# Side-chain swaps in an antibody Fv against an FF domain-containing protein

The target is an FF domain-containing protein from Clupeocephala, possibly just one domain of it. The site is mostly helical, mixing charged side chains with hydrophobic ones.

Target: MKEEHKEKQSKLLQAKDQYRKLLEESKITSRSTFKEFCDKYGRDQRFKQVLKKNDQEHFFNQFINVLKKRDKENRMRLRKMR

Starting Fv: VH: QVQLQESGPGLVKPSETLSLTCTVSGGSINLRLDYLGWIRQPPGKGLEWIGSIFGKGITAYNPSLKSRVTISVDTSKNQFSLKMNSMTAADTAVYYCAREQLTPNFNSDDDTPELLEYWGQGTLVTVSS VL: QSALTQPPSVSGAPGQRVAISCTGSSANIGAGSPVHWYQQLPRTAPKLLIYGNSNRPSGVPDRFSGSQSGTSASLVITGLQPEDEADYFCQSDDSTGVIEVFGTGTKVTVL

Folding the sequences together gives this model.
């Protein structure tokens, strides 16, 4: 019982980690859309391991928000350096 | 598991140029997310930021060092590098590379991103005649 | 570039609470630049302990907490453990957000 829960939880964490790595490798930008990402990577096993489509899109949107935050930070740094 | 490893000479003569490379393994450099930096620590002393590279290859340097420092990235080799000209005994230190990555926390109910930071083990550079 | 000021050392017995101050200025912490904290165990690289004033990375115990007020920040360690004996550095940026500034460092001794 405990071993089955631990194994299921470990696989879920691994799937999330692999999806994040796919996003990082994919070279998407803060302007990329989920449709574009799905069209290109929807057959990748790391994409498919996130079984729920709502989760796939939610995680993608979280990643886009991180990209937007970093882009804003970098634009602010550049402006202040001048 | 992401790891960073510094490589380069442990001994540099005065007035010569230090050249260090940081190799990233277990993950890919992505400058849209990564803030890659060099930090040094003279023996028994505190930490000093040397400089960073981020975005589309934008560099920022410690003003006290900037005239003699260059940081660069080679994404095809998954490496970034430090060159520091005109070394003196005052530059003797442990040199660290570091990678700051902003990443989503897919396990969190709020959308607060997580900051991950990776450091190399450091390499001692001694400047001696 | 002025370092952020920290006490040179603090000490406590196992289980006690210690606090480390990090004093900056209006040119860094007071300009809204976030404060990060690093733990450096003997002969090892620094490890990020707190970022953005108060956030803990995954794997950092909740006995570590950070706060910021005005031009200063504080790291608090509760339930002090022998393995917490280390050097601790705060770090922030100048008002531009570009130039990184480290604190002077604090040695925590567990009695």
């Amino acid at each position: 019982m405990k071993e089955e829960h631990k194994e299921k939880q470990s696989k879920l964490l691994q799937a999330k980690d692999q999806y994040r790595k796919l996003l990082e490798e994919s070279k998407i930008t803060s302007r990329s859309t989920f449709k574009e990402f799905c069209d290109k990577y929807g057959r990748d096993q790391r994409f498919k391991q996130v079984l729920k489509k709502n989760d796939q899109e939610h995680f993608f949107n979280q990643f886009i928000n991180v990209l937007k935050k970093r882009d804003k930070e970098n634009r602010m740094r550049l402006r202040k350096m001048r | 598991q992401v790891q960073l490893q510094e490589s380069g000479p442990g001994l540099v003569k005065p007035s010569e140029t230090l050249s260090l490379t940081c190799t990233v393994s277990g993950g890919s450099i992505n400058l849209r997310l990564d803030y890659l930096g060099w930090i040094r620590q003279p023996p028994g002393k505190g930490l000093e930021w040397i400089g960073s590279i981020f975005g589309k290859g934008i560099t920022a340097y410690n003003p006290s060092l900037k005239s003699r420092v260059t940081i660069s990235v080679d994404t095809s080799k998954n490496q970034f590098s430090l060159k520091m000209n005109s070394m003196t005994a005052a530059d003797t230190a442990v040199y660290y590379c570091a990678r700051e990555q902003l990443t989503p926390n897919f396990n969190s109910d709020d959308d607060t991103p997580e900051l991950l930071e990776y450091w190399g083990q450091g390499t001692l550079v001694t400047v001696s005649s | 570039q002025s370092a952020l000021t920290q006490p040179p050392s603090v000490s406590g017995a196992p289980g006690q609470r210690v606090a480390i101050s990090c004093t900056g200025s209006s040119a860094n912490i007071g300009a809204g630049s976030p404060v990060h904290w690093y733990q450096q165990l003997p002969r090892t690289a620094p490890k990020l302990l707190i970022y953005g004033n108060s956030n803990r990375p995954s794997g950092v115990p909740d006995r570590f907490s950070g706060s910021q007020s005005g031009t200063s920040a504080s790291l608090v360690i509760t339930g002090l453990q022998p393995e917490d004996e280390a050097d601790y550095f705060c770090q922030s940026d100048d008002s531009t957000g570009v130039i990184e500034v480290f604190g002077t460092g604090t040695k925590v001794t567990v009695l």

H: and L: mark the binder's heavy and light chains, and target residues have no prefix. Numbering is sequential along each chain. All structures and binding changes here are computed, not measured. Each candidate is built on, and compared with, the best design so far: the incumbent.

## L:G97Y

L:G97 in CDR-L3 hydrogen-bonds to R77 through its backbone. Tyrosine here gives a predicted affinity that is conserved. The ring only grazes K80, apparently adding little, and the incumbent stays.

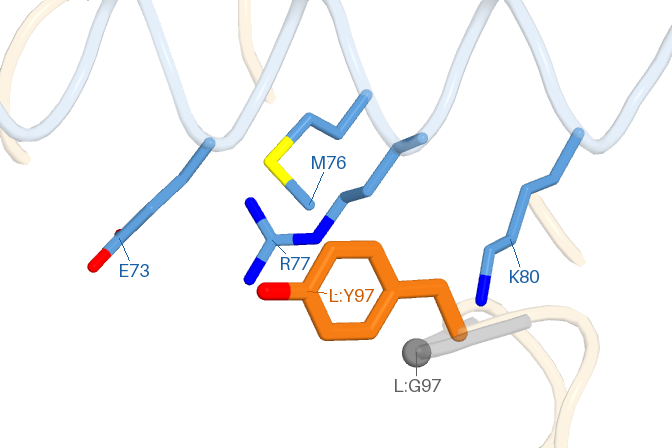
L:G97Y near R77 and K80, with the old side chain gray, the new one orange and target residues blue. Throughout, dashed lines are the polar contacts of just the one model drawn; the discussion ignores those that don't recur across predictions.

## H:R32D and H:F54V

H:R32 in CDR-H1 rests against T29, and H:F54 in CDR-H2 against N74 and R77. This candidate's affinity is estimated to be lower than the incumbent's. The aspartate merely brushes I28, L67 and R70, and the valine N74. Lost packing is a likely cause, though neither swap can be blamed individually.

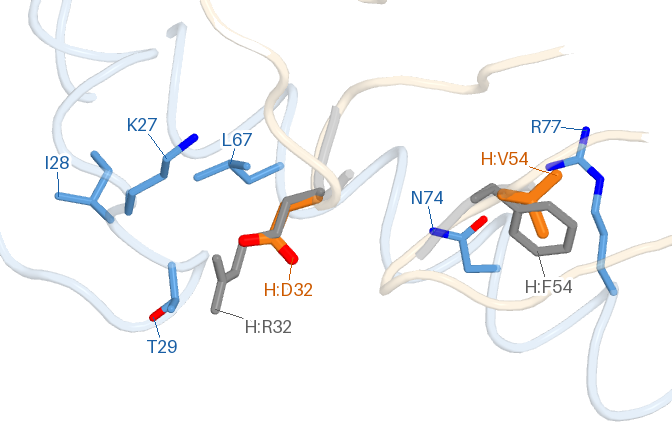
H:R32D and H:F54V near T29, L67, N74 and R77.

## H:P104I

H:P104 in CDR-H3 contacts Q62, F63 and V66. With isoleucine installed, the Fv is predicted to be a superior binder and becomes the incumbent. H:I104 keeps Q62 and V66, while H:N107 gains contacts with L13 and K16, and H:P113 with V66. Replacing the rigid proline may let the loop settle better while keeping a hydrophobic group on V66.

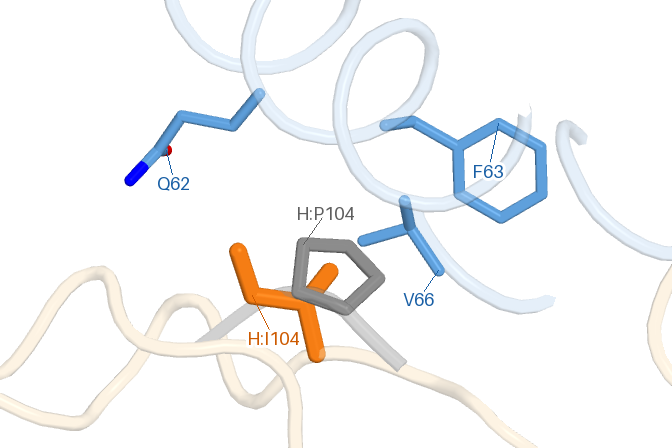
H:P104I beside Q62, F63 and V66.

## H:N105S

H:N105 makes no lasting target contact in the incumbent. Serine compromises the predicted affinity. It hardly reaches K16, and despite new backbone hydrogen bonds nearby, H:F106 loses Y19 and H:N107 loses contacts with L13 and K16. The asparagine may help shape the loop.

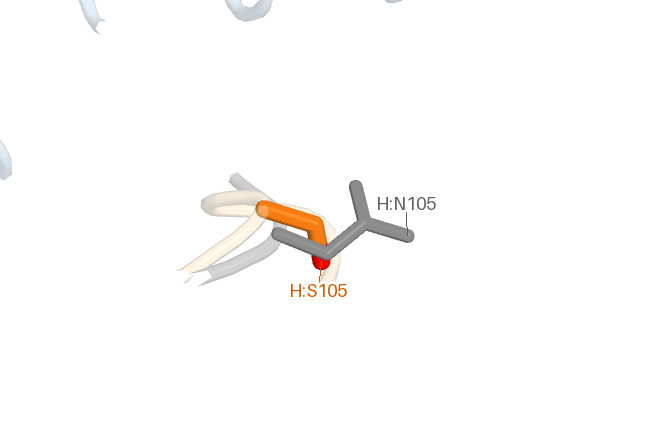
H:N105S, with no target residue close enough to draw.

## H:F106Y

H:F106 in CDR-H3 nestles among K16, Y19, R20, L23, F59 and Q62. The tyrosine variant's affinity is estimated to fall below the incumbent's. It retains only K16, R20 and F59, and H:N107 loses contacts too. The added hydroxyl probably fits poorly in this partly hydrophobic pocket.

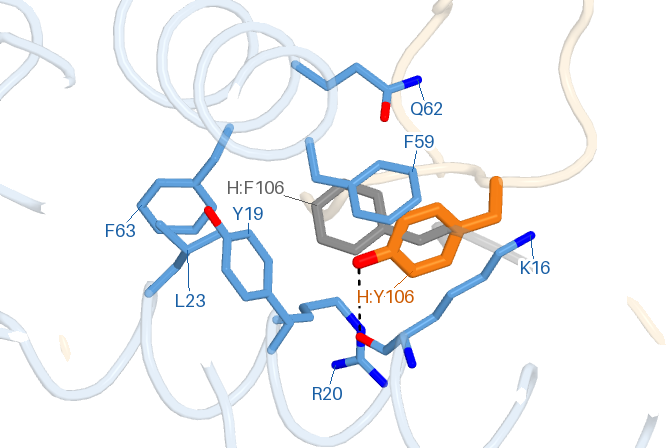
H:F106Y among K16, Y19, R20, L23 and F59.

## H:L116Q

H:L116 in CDR-H3 has no persistent target contact. With glutamine, the Fv should be an equivalent binder. The new side chain also stays clear, and losing the H:D111 hydrogen bond to Q62 seems to cost little. The incumbent stays.

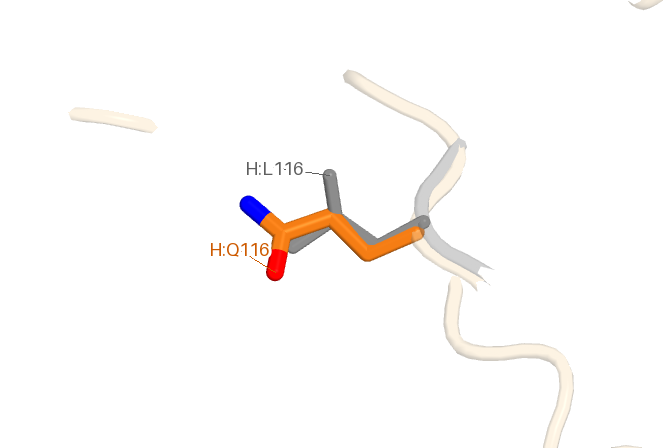
H:L116Q, with no target residue close enough to draw.

## H:F106L

This swap replaces the ring lying between K16, Y19, R20, L23, F59 and Q62 with leucine. Predicted affinity is conserved, leaving the incumbent in place. Leucine contacts K16, D17 and R20, and new contacts from H:T103 and H:I104 to R20 may offset those lost. An aromatic ring appears optional if the side chain stays nonpolar.

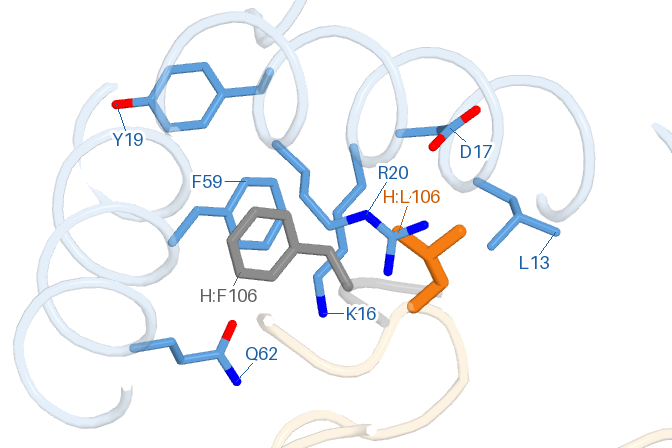
H:F106L near K16, D17 and R20.

## H:F106E

Here glutamate replaces the same ring, whose neighbors include the basic K16 and R20. Affinity is estimated to be lower than the incumbent's. H:E106 forms a salt bridge with R20 but sits close to the like-charged D17. The bridge probably cannot repay that repulsion and the lost hydrophobic packing.

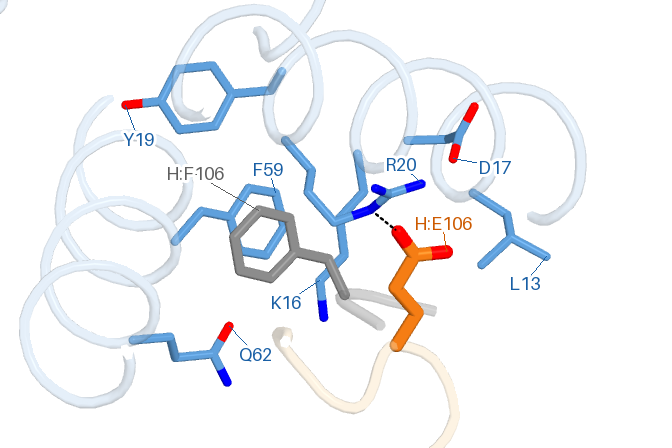
H:F106E near D17 and R20.

## H:T59V

H:T59 in CDR-H2 only skims M81. With valine installed, the candidate is predicted to be an equivalent binder and is not kept. The similarly shaped valine skims M81 too, so the hydroxyl seems unimportant.

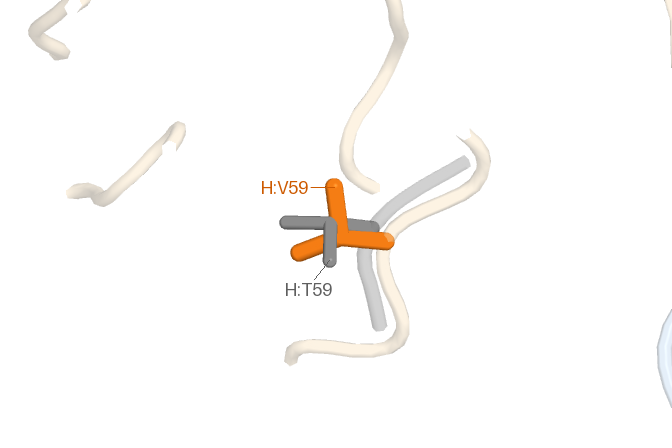
H:T59V, with no target residue close enough to draw.

## H:I104S

H:I104 lies against Q62 and V66. Serine weakens the predicted affinity. It makes only glancing contact with R20, Q62 and V66, and H:T103 loses its hydrogen bond to E24. Since serine also lacks proline's rigidity, isoleucine's advantage probably involves hydrophobic bulk and not just backbone freedom.

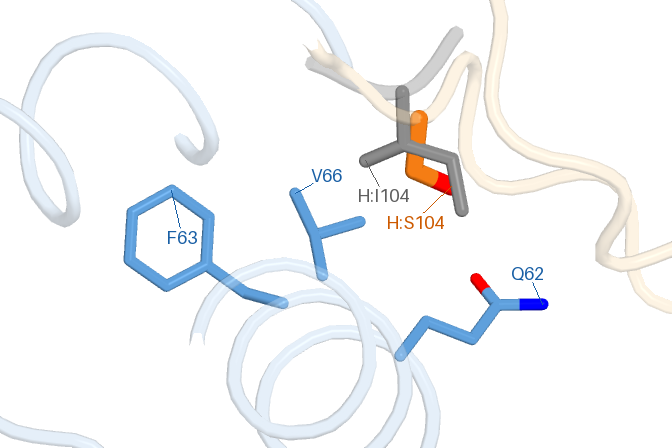
H:I104S beside Q62, F63 and V66.

## H:R32I

H:R32 leans on the target's loop residue T29. The isoleucine variant's estimated affinity is close to the incumbent's, so it is not adopted. H:I32 contacts T29 and L67 and makes a backbone hydrogen bond to N74, while L:G97 loses its bond to R77. Positive charge seems unnecessary here.

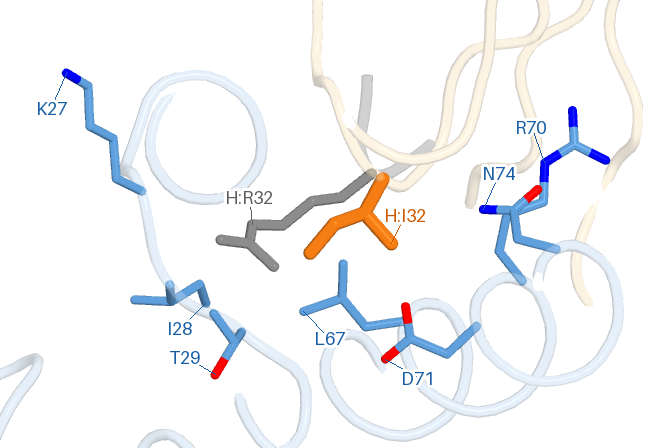
H:R32I near T29, L67 and N74.

## L:T96Q

L:T96 in CDR-L3 sits against K80. With glutamine, the Fv is expected to be a superior binder and takes over as incumbent. L:Q96 hardly touches K80, but R77 trades its hydrogen bond with L:G97 for a salt bridge with H:E100. Any benefit therefore looks indirect.

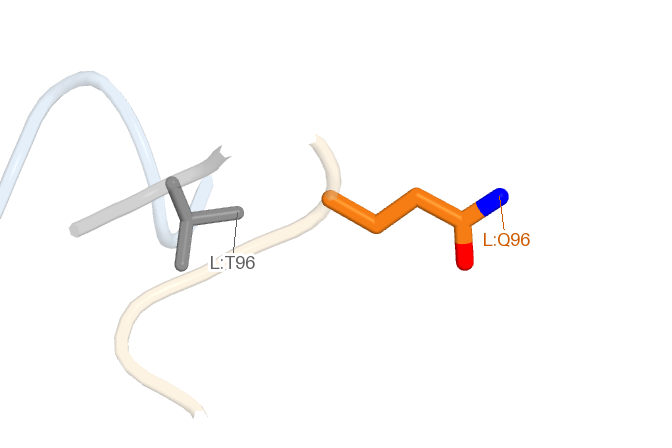
L:T96Q, with the old binder laid onto the new pose and no target residue close enough to draw.

## H:E100R

H:E100 in CDR-H3 forms salt bridges with R70 and R77, plus a backbone hydrogen bond to R70. Arginine compromises the computed affinity. Only a faint contact with R70 remains, as you would expect from putting positive charge beside the target's arginines.

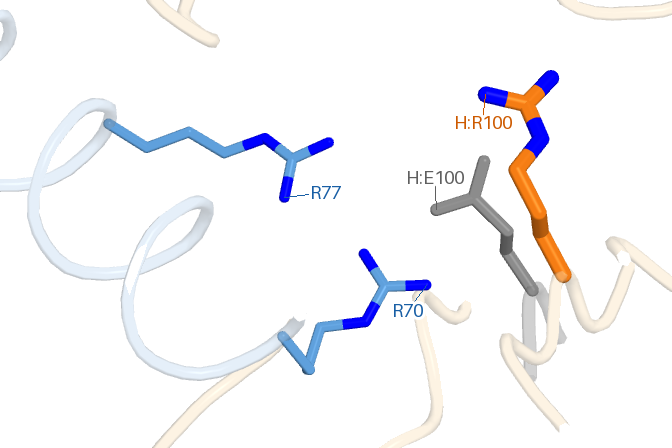
H:E100R near R70 and R77.

## H:Y35W and H:Q101R

H:Y35 in CDR-H1 contacts R77, and H:Q101 in CDR-H3 hydrogen-bonds to E24. This candidate's affinity is estimated to be higher, making it the incumbent. H:W35 spreads across R70, E73 and R77 and hydrogen-bonds to N74, while H:R101 forms a salt bridge with E24. R77 switches partners from H:E100 to L:E100. Both the broader ring and the charge pairing plausibly help, but their contributions cannot be separated.

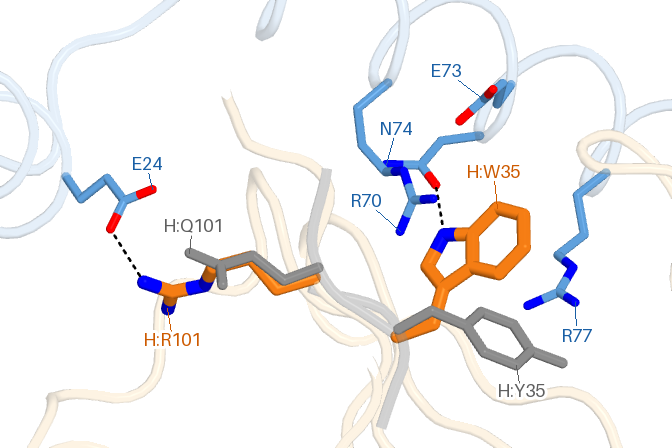
H:Y35W and H:Q101R with E24, R70, E73, N74 and R77.

## H:L33V

H:L33 in CDR-H1 touches E24, F63 and L67, and its backbone hydrogen-bonds to R70. With valine, the Fv is predicted to be an equivalent binder. Only the backbone bond survives, suggesting that leucine's packing contributes little. The incumbent stays.

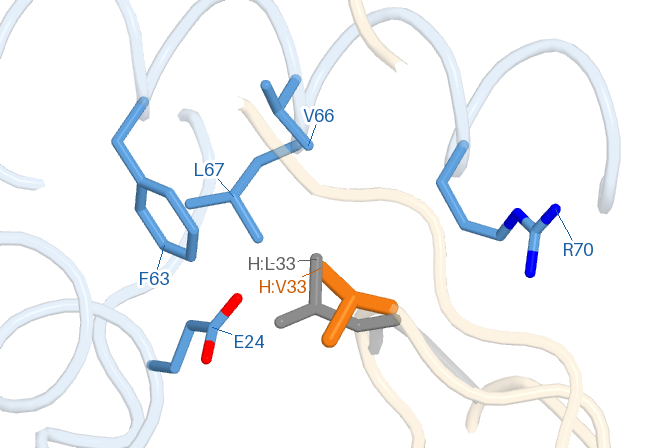
H:L33V near E24, F63, L67 and R70.

## H:I29T

H:I29 in CDR-H1 has no sustained contact with the target. Threonine severely compromises the predicted affinity. It makes no contact either, but H:R32 shifts from T29 toward S26, K27 and I28, and H:L33 leaves F63 and L67. The isoleucine probably anchors CDR-H1 from within, a job a smaller, polar residue would do poorly.

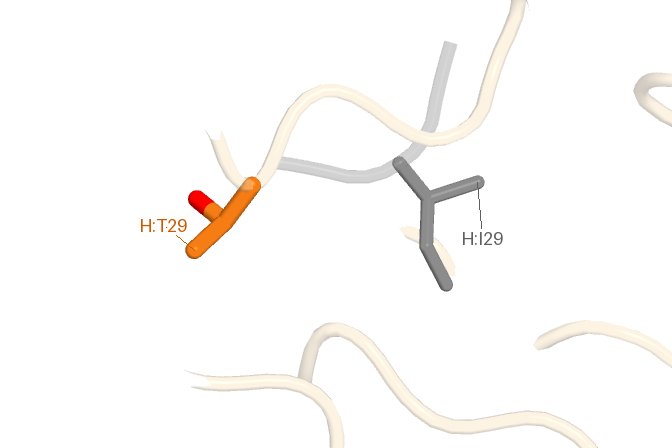
H:I29T, with the old binder laid onto the new pose and no target residue close enough to draw.

## H:I58F and L:V98I

H:I58 in CDR-H2 contacts L78 and M81, and L:V98 in CDR-L3 contacts K80 and M81. The pair's estimated affinity is close to the incumbent's, and neither is kept. H:F58 holds only L78, while L:I98 meets R77 and M81. The extra bulk seems only to redistribute contacts.

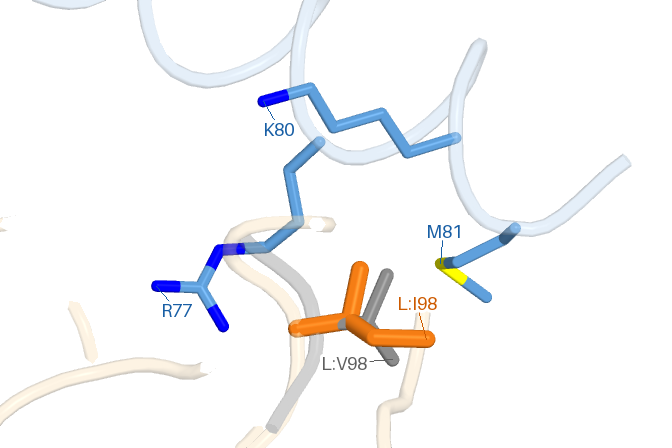
L:V98I near R77, K80 and M81.

## L:D94W

L:D94 in CDR-L3 does not steadily engage the target. With tryptophan installed, the Fv should be an equivalent binder. The large ring finds no lasting contact either, which probably explains the tie, and the incumbent stays.

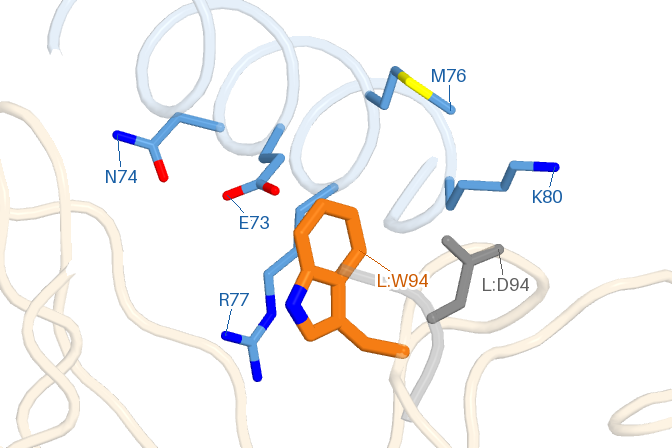
L:D94W with E73, N74, M76, R77 and K80.

## The final design

The best design carries H:P104I, L:T96Q, H:Y35W and H:Q101R. It is predicted to bind far better than the starting Fv, and its interface is modelled with confidence.

Final Fv: VH: QVQLQESGPGLVKPSETLSLTCTVSGGSINLRLDWLGWIRQPPGKGLEWIGSIFGKGITAYNPSLKSRVTISVDTSKNQFSLKMNSMTAADTAVYYCARERLTINFNSDDDTPELLEYWGQGTLVTVSS VL: QSALTQPPSVSGAPGQRVAISCTGSSANIGAGSPVHWYQQLPRTAPKLLIYGNSNRPSGVPDRFSGSQSGTSASLVITGLQPEDEADYFCQSDDSQGVIEVFGTGTKVTVL

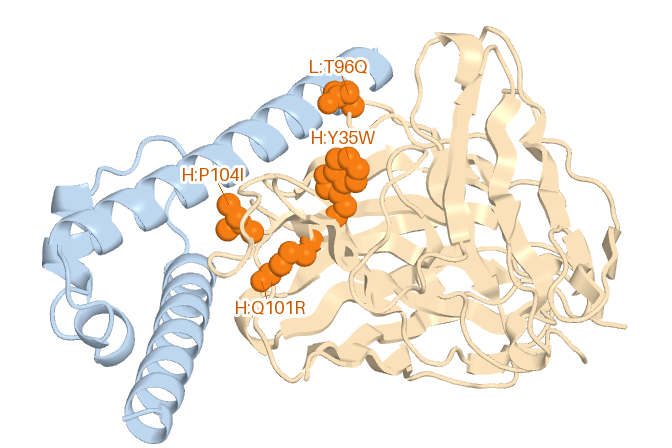
The final complex, with the target pale blue, the binder pale orange and side chains that differ from the start as orange spheres.

## What this target wants

The predictions favor nonpolar side chains in the middle of CDR-H3: isoleucine at H:104 against Q62 and V66, and phenylalanine or leucine at H:106 by K16 and R20. They also favor matched charges, with acidic H:E100 facing R70 and basic H:R101 facing E24. The latter is supported only together with H:W35, whose broad ring covers R70, E73 and R77. Glutamine is favored at L:96, apparently for indirect reasons.

Keep H:I29 and H:N105, which seem to support their loops. Avoid serine at H:104, tyrosine or glutamate at H:106, arginine at H:100, and the H:R32D/H:F54V combination. Extra bulk at L:94, at L:97, or at H:58 and L:98 together brings no predicted gain.